A binder for this site had to cover a patch of leucines and valines, spread over helix, strand and loop, while accommodating the charged side chains around it. The target was the actinomycete nucleoid-associated protein SAMN04489747_0248.

Target sequence: MLPEGTDMSGLLAQAQAMQSQMMQAQEELAEATVEGTAGGGLVTATMSGTGELLSLAISPEACDPADTESLADMVVAAVRDASNKGQALAAAKMGPLAGGLGF

The starting design was a 69-residue minibinder that met the site with two helices: SEEMILAMYRVALGAARGRHRNHRRAIARALGGEDPASEALREIDRDFDEEERRLARRYAEILRRHRAA

Co-folded model of the target and the binder:
Amino acid sequence: MLPEGTDMSGLLAQAQAMQSQMMQAQEELAEATVEGTAGGGLVTATMSGTGELLSLAISPEACDPADTESLADMVVAAVRDASNKGQALAAAKMGPLAGGLGF
Amino acid sequence: SEEMILAMYRVALGAARGRHRNHRRAIARALGGEDPASEALREIDRDFDEEERRLARRYAEILRRHRAA
């Protein structure tokens, strides 16, 4: 009878293949971008598929010195919108791989 | 194994903290001023605090299911 290490060897090989596929998917996610918006487009957050905030584009119309609270709210909303879209992209790309792991 | 599950948790936590630092830096650069930056940063910090709590709950559940199997 083979020891449990034989089953672990097969699992380790499968884990290494899955790790390689996950690394490839993460590389593809890092190159992908999504955009979140707020204020009808006054603020646009650009984020990578891995969740890195790459840029914030703020329209001059959003920059009212008498109402800085609205600007802060729009920045947060745009970043949250981009984050949701990035997470959805990551889930779509990683979900089949995670399902293949038997989670 | 429990050891692998905990290692995965540490990696996920580190990634979340890296994103947090990146988001704080980008927001501070974009807003420049203290008042709008401070308001936005407080909300972003709250979002990441909540994310860390969600990660902890998720991995606690994974450990419970692993131990039950």

Nothing was measured at the bench; structures and outcomes alike came from computational prediction. Each round mutated the best binder so far, the incumbent, and was compared with it. Residues belong to the binder unless marked as the target's.

## Round 1: His23, Glu39, Ile44

Asparagine went in place of His23, arginine in place of Glu39 and glutamate in place of Ile44. His23 had touched target Met47 and Leu53 and hydrogen-bonded to the target's Gly51 backbone; the others had met target Glu69 and Val79, respectively. Predicted affinity fell sharply, and no reliable pose emerged. Placing a charge against valine was one plausible cost.

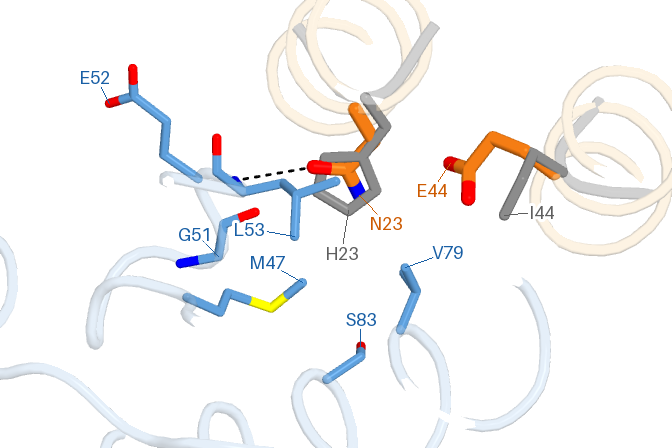
Asn23 and Glu44 (orange) in place of histidine and isoleucine (gray), with target Met47, Gly51, Leu53 and Val79 (blue). Each close-up shows one of several predicted models, with close polar atoms joined by dashes; a bond that most other predictions lack is treated as absent in the text.

## Round 2: Glu3, Tyr59

Neither residue had a steady target contact. With arginine in place of Glu3 and lysine in place of Tyr59, the modelled association seemed to deteriorate greatly. The binder's placement became uncertain, which the contacts did not explain.

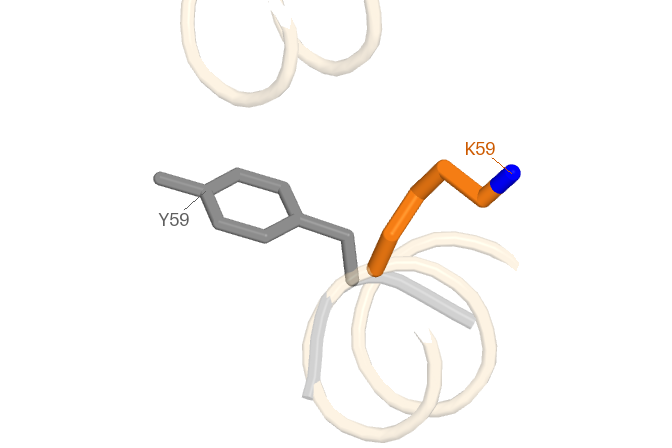
Lysine in place of Tyr59, overlaid on the incumbent's pose, with no target residue near enough to draw.

## Round 3: Ala26, Leu31, Pro36

Glutamine stood in place of Ala26, tyrosine in place of Leu31 and isoleucine in place of Pro36. The originals had together covered target Leu53, Leu71, Val75 and Thr68. Following these mutations, computed binding was greatly reduced. No convincing complex formed, perhaps because larger, more polar side chains crowded the hydrophobic patch.

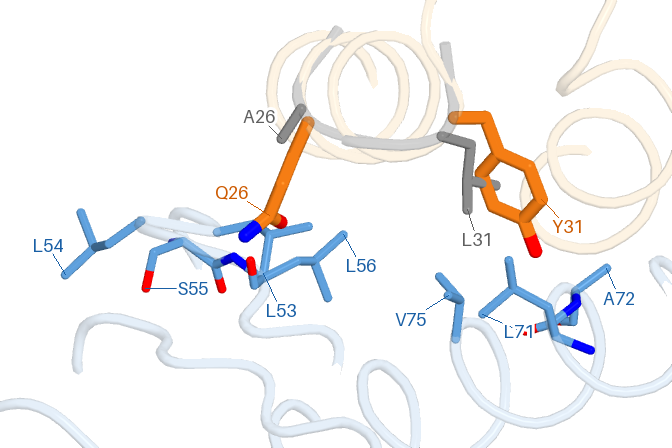
The new Tyr31 and Gln26, overlaid on the incumbent's pose beside target Leu53, Leu71 and Val75.

## Round 4: Arg19, Leu31, Glu39

Arg19 had rested on target Gly51, Leu31 on target Leu71 and Val75, and Glu39 on target Glu69. Alanine, glutamate and aspartate in their respective places were predicted to weaken binding severely. The pose was unresolved; a carboxylate among Leu31's nonpolar partners was a likely liability.

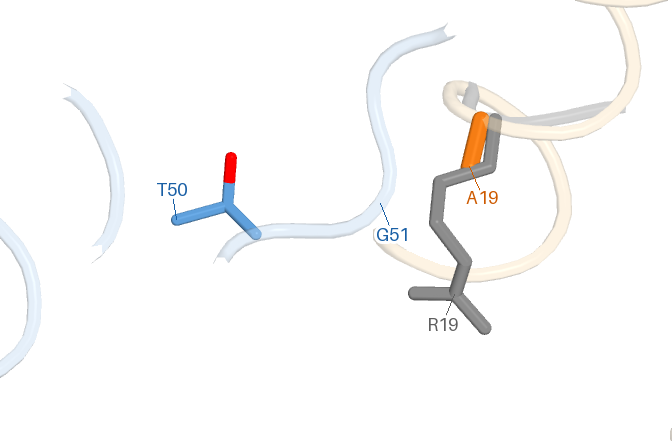
Alanine in place of Arg19, overlaid beside target Thr50 and Gly51.

## Round 5: Ala30, Ala40

Valine went in place of Ala30 and lysine in place of Ala40, where methyl groups had met target Leu56 and Ala72. Predicted affinity dropped steeply, leaving no dependable pose. One or both sites probably lacked room for more.

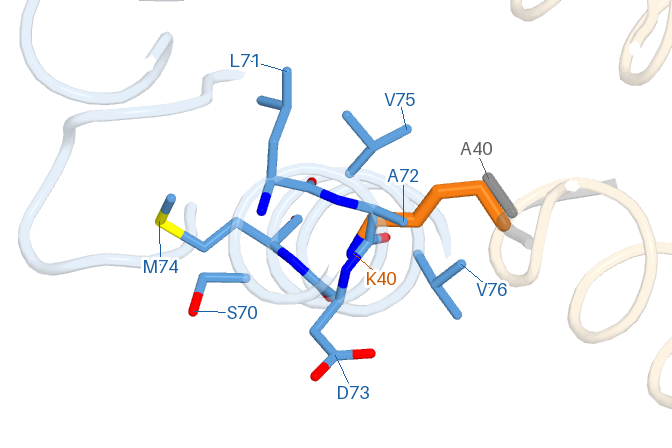
Lysine in place of Ala40, overlaid beside target Ala72, Asp73 and Val76.

## Round 6: Ala40, Ile44, Asp47

Ala40 and Ile44 had touched target Ala72 and Val79, while Asp47 had formed a salt bridge with target Arg80. With arginine, serine and leucine in their respective places, modelled association deteriorated badly. The binder found no clear seat, possibly through crowding combined with lost packing and charge pairing.

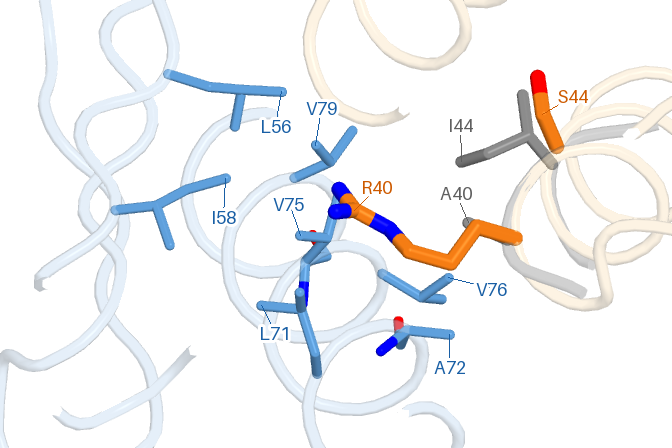
The new Arg40 and Ser44, overlaid beside target Ala72, Val76 and Val79.

## Round 7: Ile27, Asp47

Leucine stood in place of Ile27, which had touched target Val75, and tyrosine in place of Asp47, the partner of target Arg80. Afterwards, computed binding was much reduced and the pose unreliable. Either altered branching or the missing negative charge could have contributed.

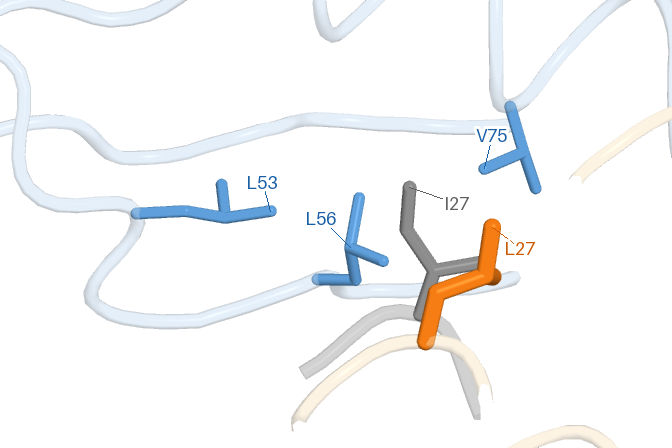
Leucine in place of Ile27, overlaid beside target Leu53, Leu56 and Val75.

## Round 8: Asn22, Asp35

Asn22 had leaned on target Glu52 and hydrogen-bonded to the target's Leu53 backbone; Asp35 had grazed target Thr68. Isoleucine in place of Asn22 and serine in place of Asp35 were predicted to weaken binding greatly. No trustworthy arrangement emerged, perhaps because isoleucine's side chain cannot hydrogen-bond.

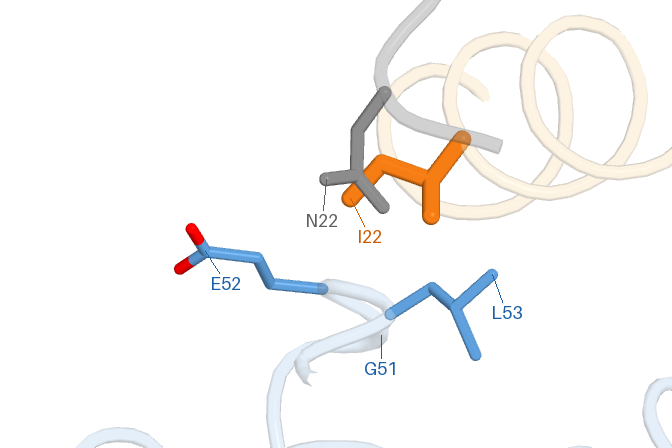
Isoleucine in place of Asn22, with target Gly51, Glu52 and Leu53.

## Round 9: Ile27, Pro36, Glu39

Methionine went in place of Ile27, tyrosine in place of Pro36 and histidine in place of Glu39, formerly against target Val75, Thr68 and Glu69. Predicted affinity plunged, and the interface was undefined. Added length and bulk may have disturbed the fit against the target helix.

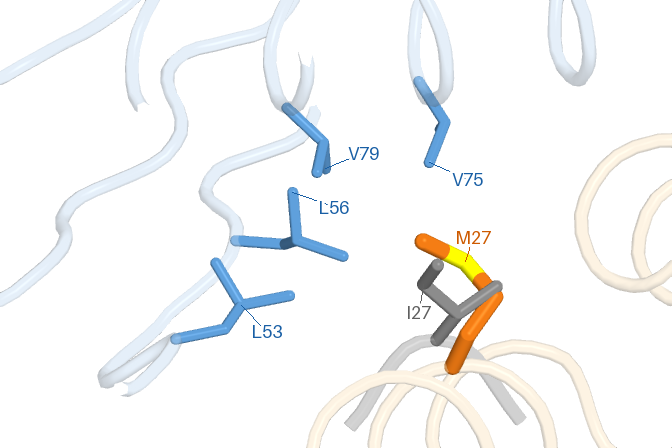
Methionine in place of Ile27, overlaid beside target Leu53, Leu56, Val75 and Val79.

## Round 10: Arg19, Asn22, Ala40

These residues had together contacted target Gly51, Glu52, Leu53 and Ala72. With proline in place of Arg19, phenylalanine in place of Asn22 and isoleucine in place of Ala40, modelled association seemed far poorer. No firm pose remained. Proline may have distorted the first helix, and phenylalanine could not supply asparagine's hydrogen bond.

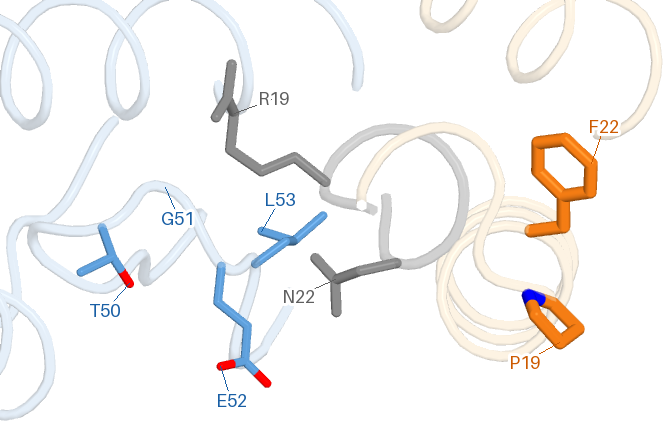
The new Phe22 and Pro19, overlaid beside target Gly51, Glu52 and Leu53.

## Round 11: Ala26, Glu39, Asp47

Leucine stood in place of Ala26, aspartate in place of Glu39 and proline in place of Asp47, whose target partners had been Leu53, Glu69 and Arg80. Following these mutations, computed binding was sharply reduced, with no credible placement. Leucine may have been too large, compounding the loss of Asp47's charge.

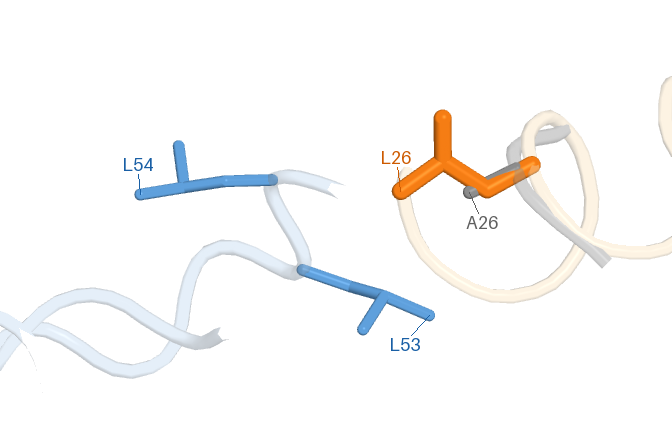
Leucine in place of Ala26, overlaid beside target Leu53 and Leu54.

## Round 12: Asp35, Pro36, Glu43

Asp35 had brushed target Thr68 and Pro36 had rested on it; Glu43 had touched target Val76 and paired with target Arg80. Glutamine in place of Asp35, threonine in place of Pro36 and glutamine in place of Glu43 were predicted to strengthen binding. All three were carried forward.

Gln35 stayed marginal, while Thr36 reached target Thr68, Leu71 and Ala72. Gln43 kept target Val76 and traded the salt bridge for a hydrogen bond to target Asp73. Glu39 exchanged packing for a hydrogen bond to the target's Glu69 backbone, and Ile44 left target Val79. A neutral amide may have suited this acidic stretch better, although no mutation was tested alone.

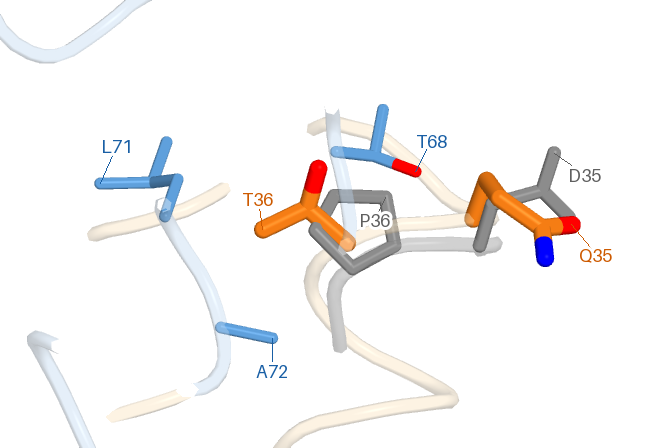
The new Thr36 and Gln35, with target Thr68, Leu71 and Ala72.

## Round 13: Ala26, Arg29

Valine went in place of Ala26, which had touched target Leu53, and glutamate in place of Arg29, which had no regular partner. Predicted affinity rose, and this variant became the incumbent.

Val26 spanned target Leu53, Ser55 and Leu56, while Glu29 remained unengaged. Asn22 and Glu39 gained packing against target Leu53 and Glu69, respectively, and Thr36 lost target Leu71 and Ala72. Valine plausibly filled space that alanine had left open, though its effect was not separated from glutamate's.

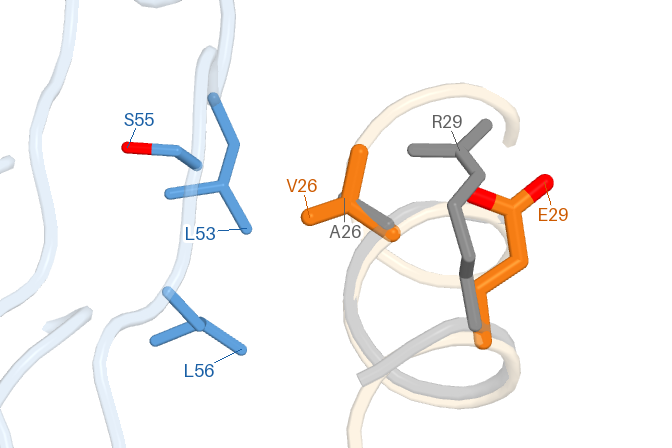
The new Val26 and Glu29, with target Leu53, Ser55 and Leu56.

## Round 14: Met8, Ile27

Met8 had no lasting contact, whereas Ile27 lay against target Leu56 and Val75. With valine in place of Met8 and tyrosine in place of Ile27, modelled association deteriorated severely. The pose became doubtful, probably because a bulky, hydroxyl-bearing ring fitted this nonpolar space poorly.

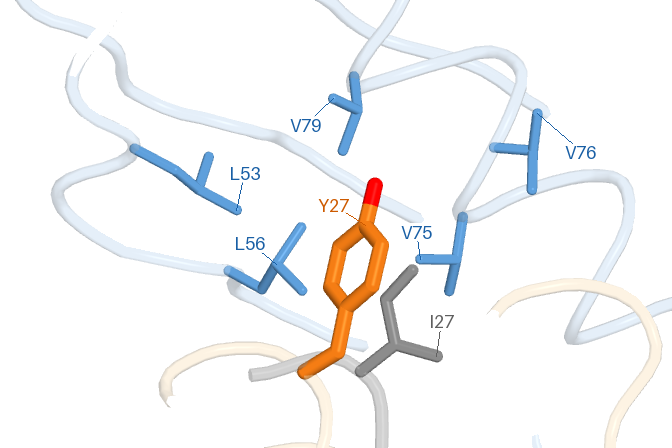
Tyrosine in place of Ile27, with target Leu53, Leu56 and Val75.

## Round 15: Asp47, Arg58

Proline stood in place of Asp47, which had paired with target Arg80, and serine in place of Arg58, which had skimmed target Gly102 and Phe103. Following these mutations, computed binding was reduced. Neither new residue held a contact, although Ile27 gained target Leu53. Losing the salt bridge and putting proline in a helix were both likely costs.

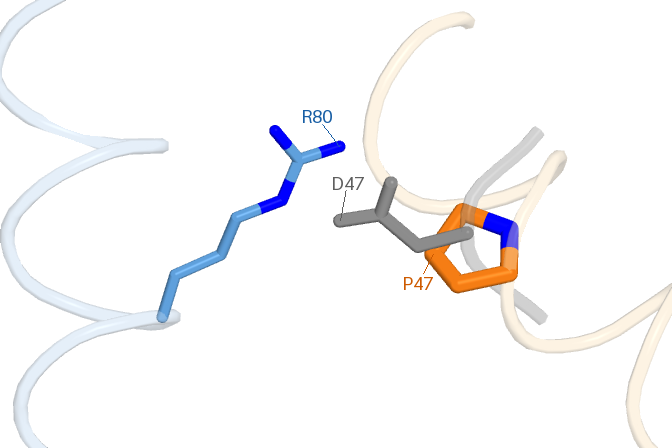
Proline in place of Asp47, with target Arg80.

## Round 16: His23, Val26, Gln43

His23 had engaged target Met47, Gly51 and Leu53; Val26, target Leu53, Ser55 and Leu56; and Gln43, target Asp73 and Val76. Methionine, serine and leucine in their respective places were predicted to weaken binding drastically. No settled complex appeared, plausibly because two hydrogen bonds and valine's packing were surrendered together.

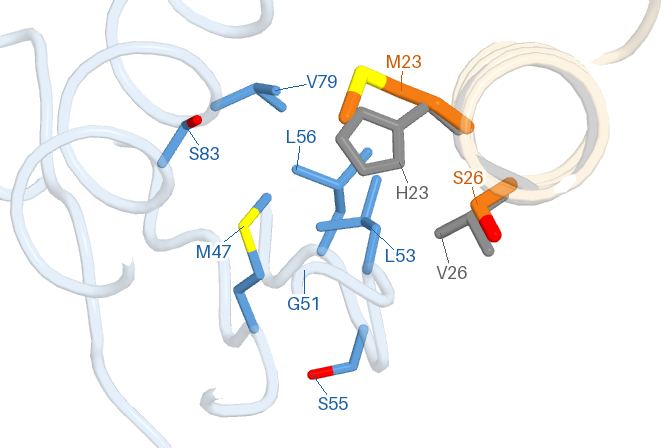
The new Met23 and Ser26, with target Met47, Gly51, Leu53 and Leu56.

## Round 17: Thr36, Tyr59

Proline returned in place of Thr36, by then without a steady contact, and lysine went in place of Tyr59, which now touched target Phe103. Predicted affinity stayed about level, and the incumbent was kept.

Pro36 had no regular partner. Lys59 still met target Phe103, joined by Tyr9 and Leu55, and Arg58 hydrogen-bonded to the target's Gly100 backbone. Neither threonine nor tyrosine therefore seemed essential here, which cautioned against blaming round 2 on lysine alone.

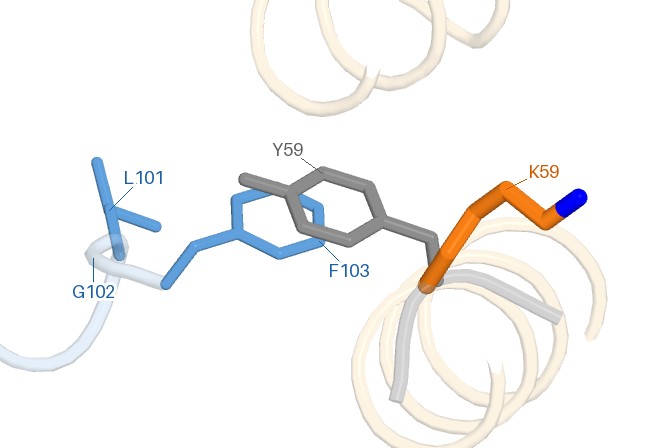
Lysine in place of Tyr59, with target Leu101, Gly102 and Phe103.

## What the predictions favored

The best design came from round 13. It carried Val26, Glu29, Gln35, Thr36 and Gln43, and was predicted to bind far better than the start.

Final sequence: SEEMILAMYRVALGAARGRHRNHRRVIAEALGGEQTASEALRQIDRDFDEEERRLARRYAEILRRHRAA

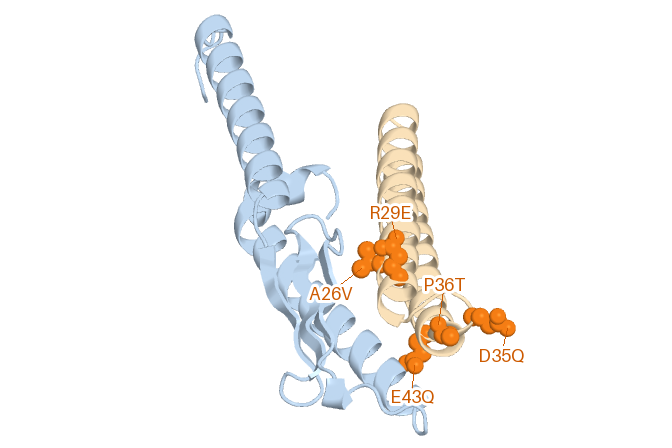
The final complex, with the target pale blue, the binder pale orange and side chains changed from the start as orange spheres.

On the first helix, the predictions favored closely fitted aliphatic side chains: Val26, Ile27, Ala30 and Leu31 over target Leu53, Leu56, Leu71 and Val75. Beside them, polar Asn22 and His23 hydrogen-bonded to the backbone of a target loop. On the second helix, they favored small Ala40 against target Ala72, neutral Gln43 by target Asp73, hydrophobic Ile44 on target Val76 and acidic Asp47 opposite target Arg80.

They disfavored variants with bulk at position 40, replacements for Ile27, charge at 31 or 44, proline at 19 or 47, or nonpolar residues at 22 and 23. Because every mutation came with others, these preferences remained inferences about individual positions.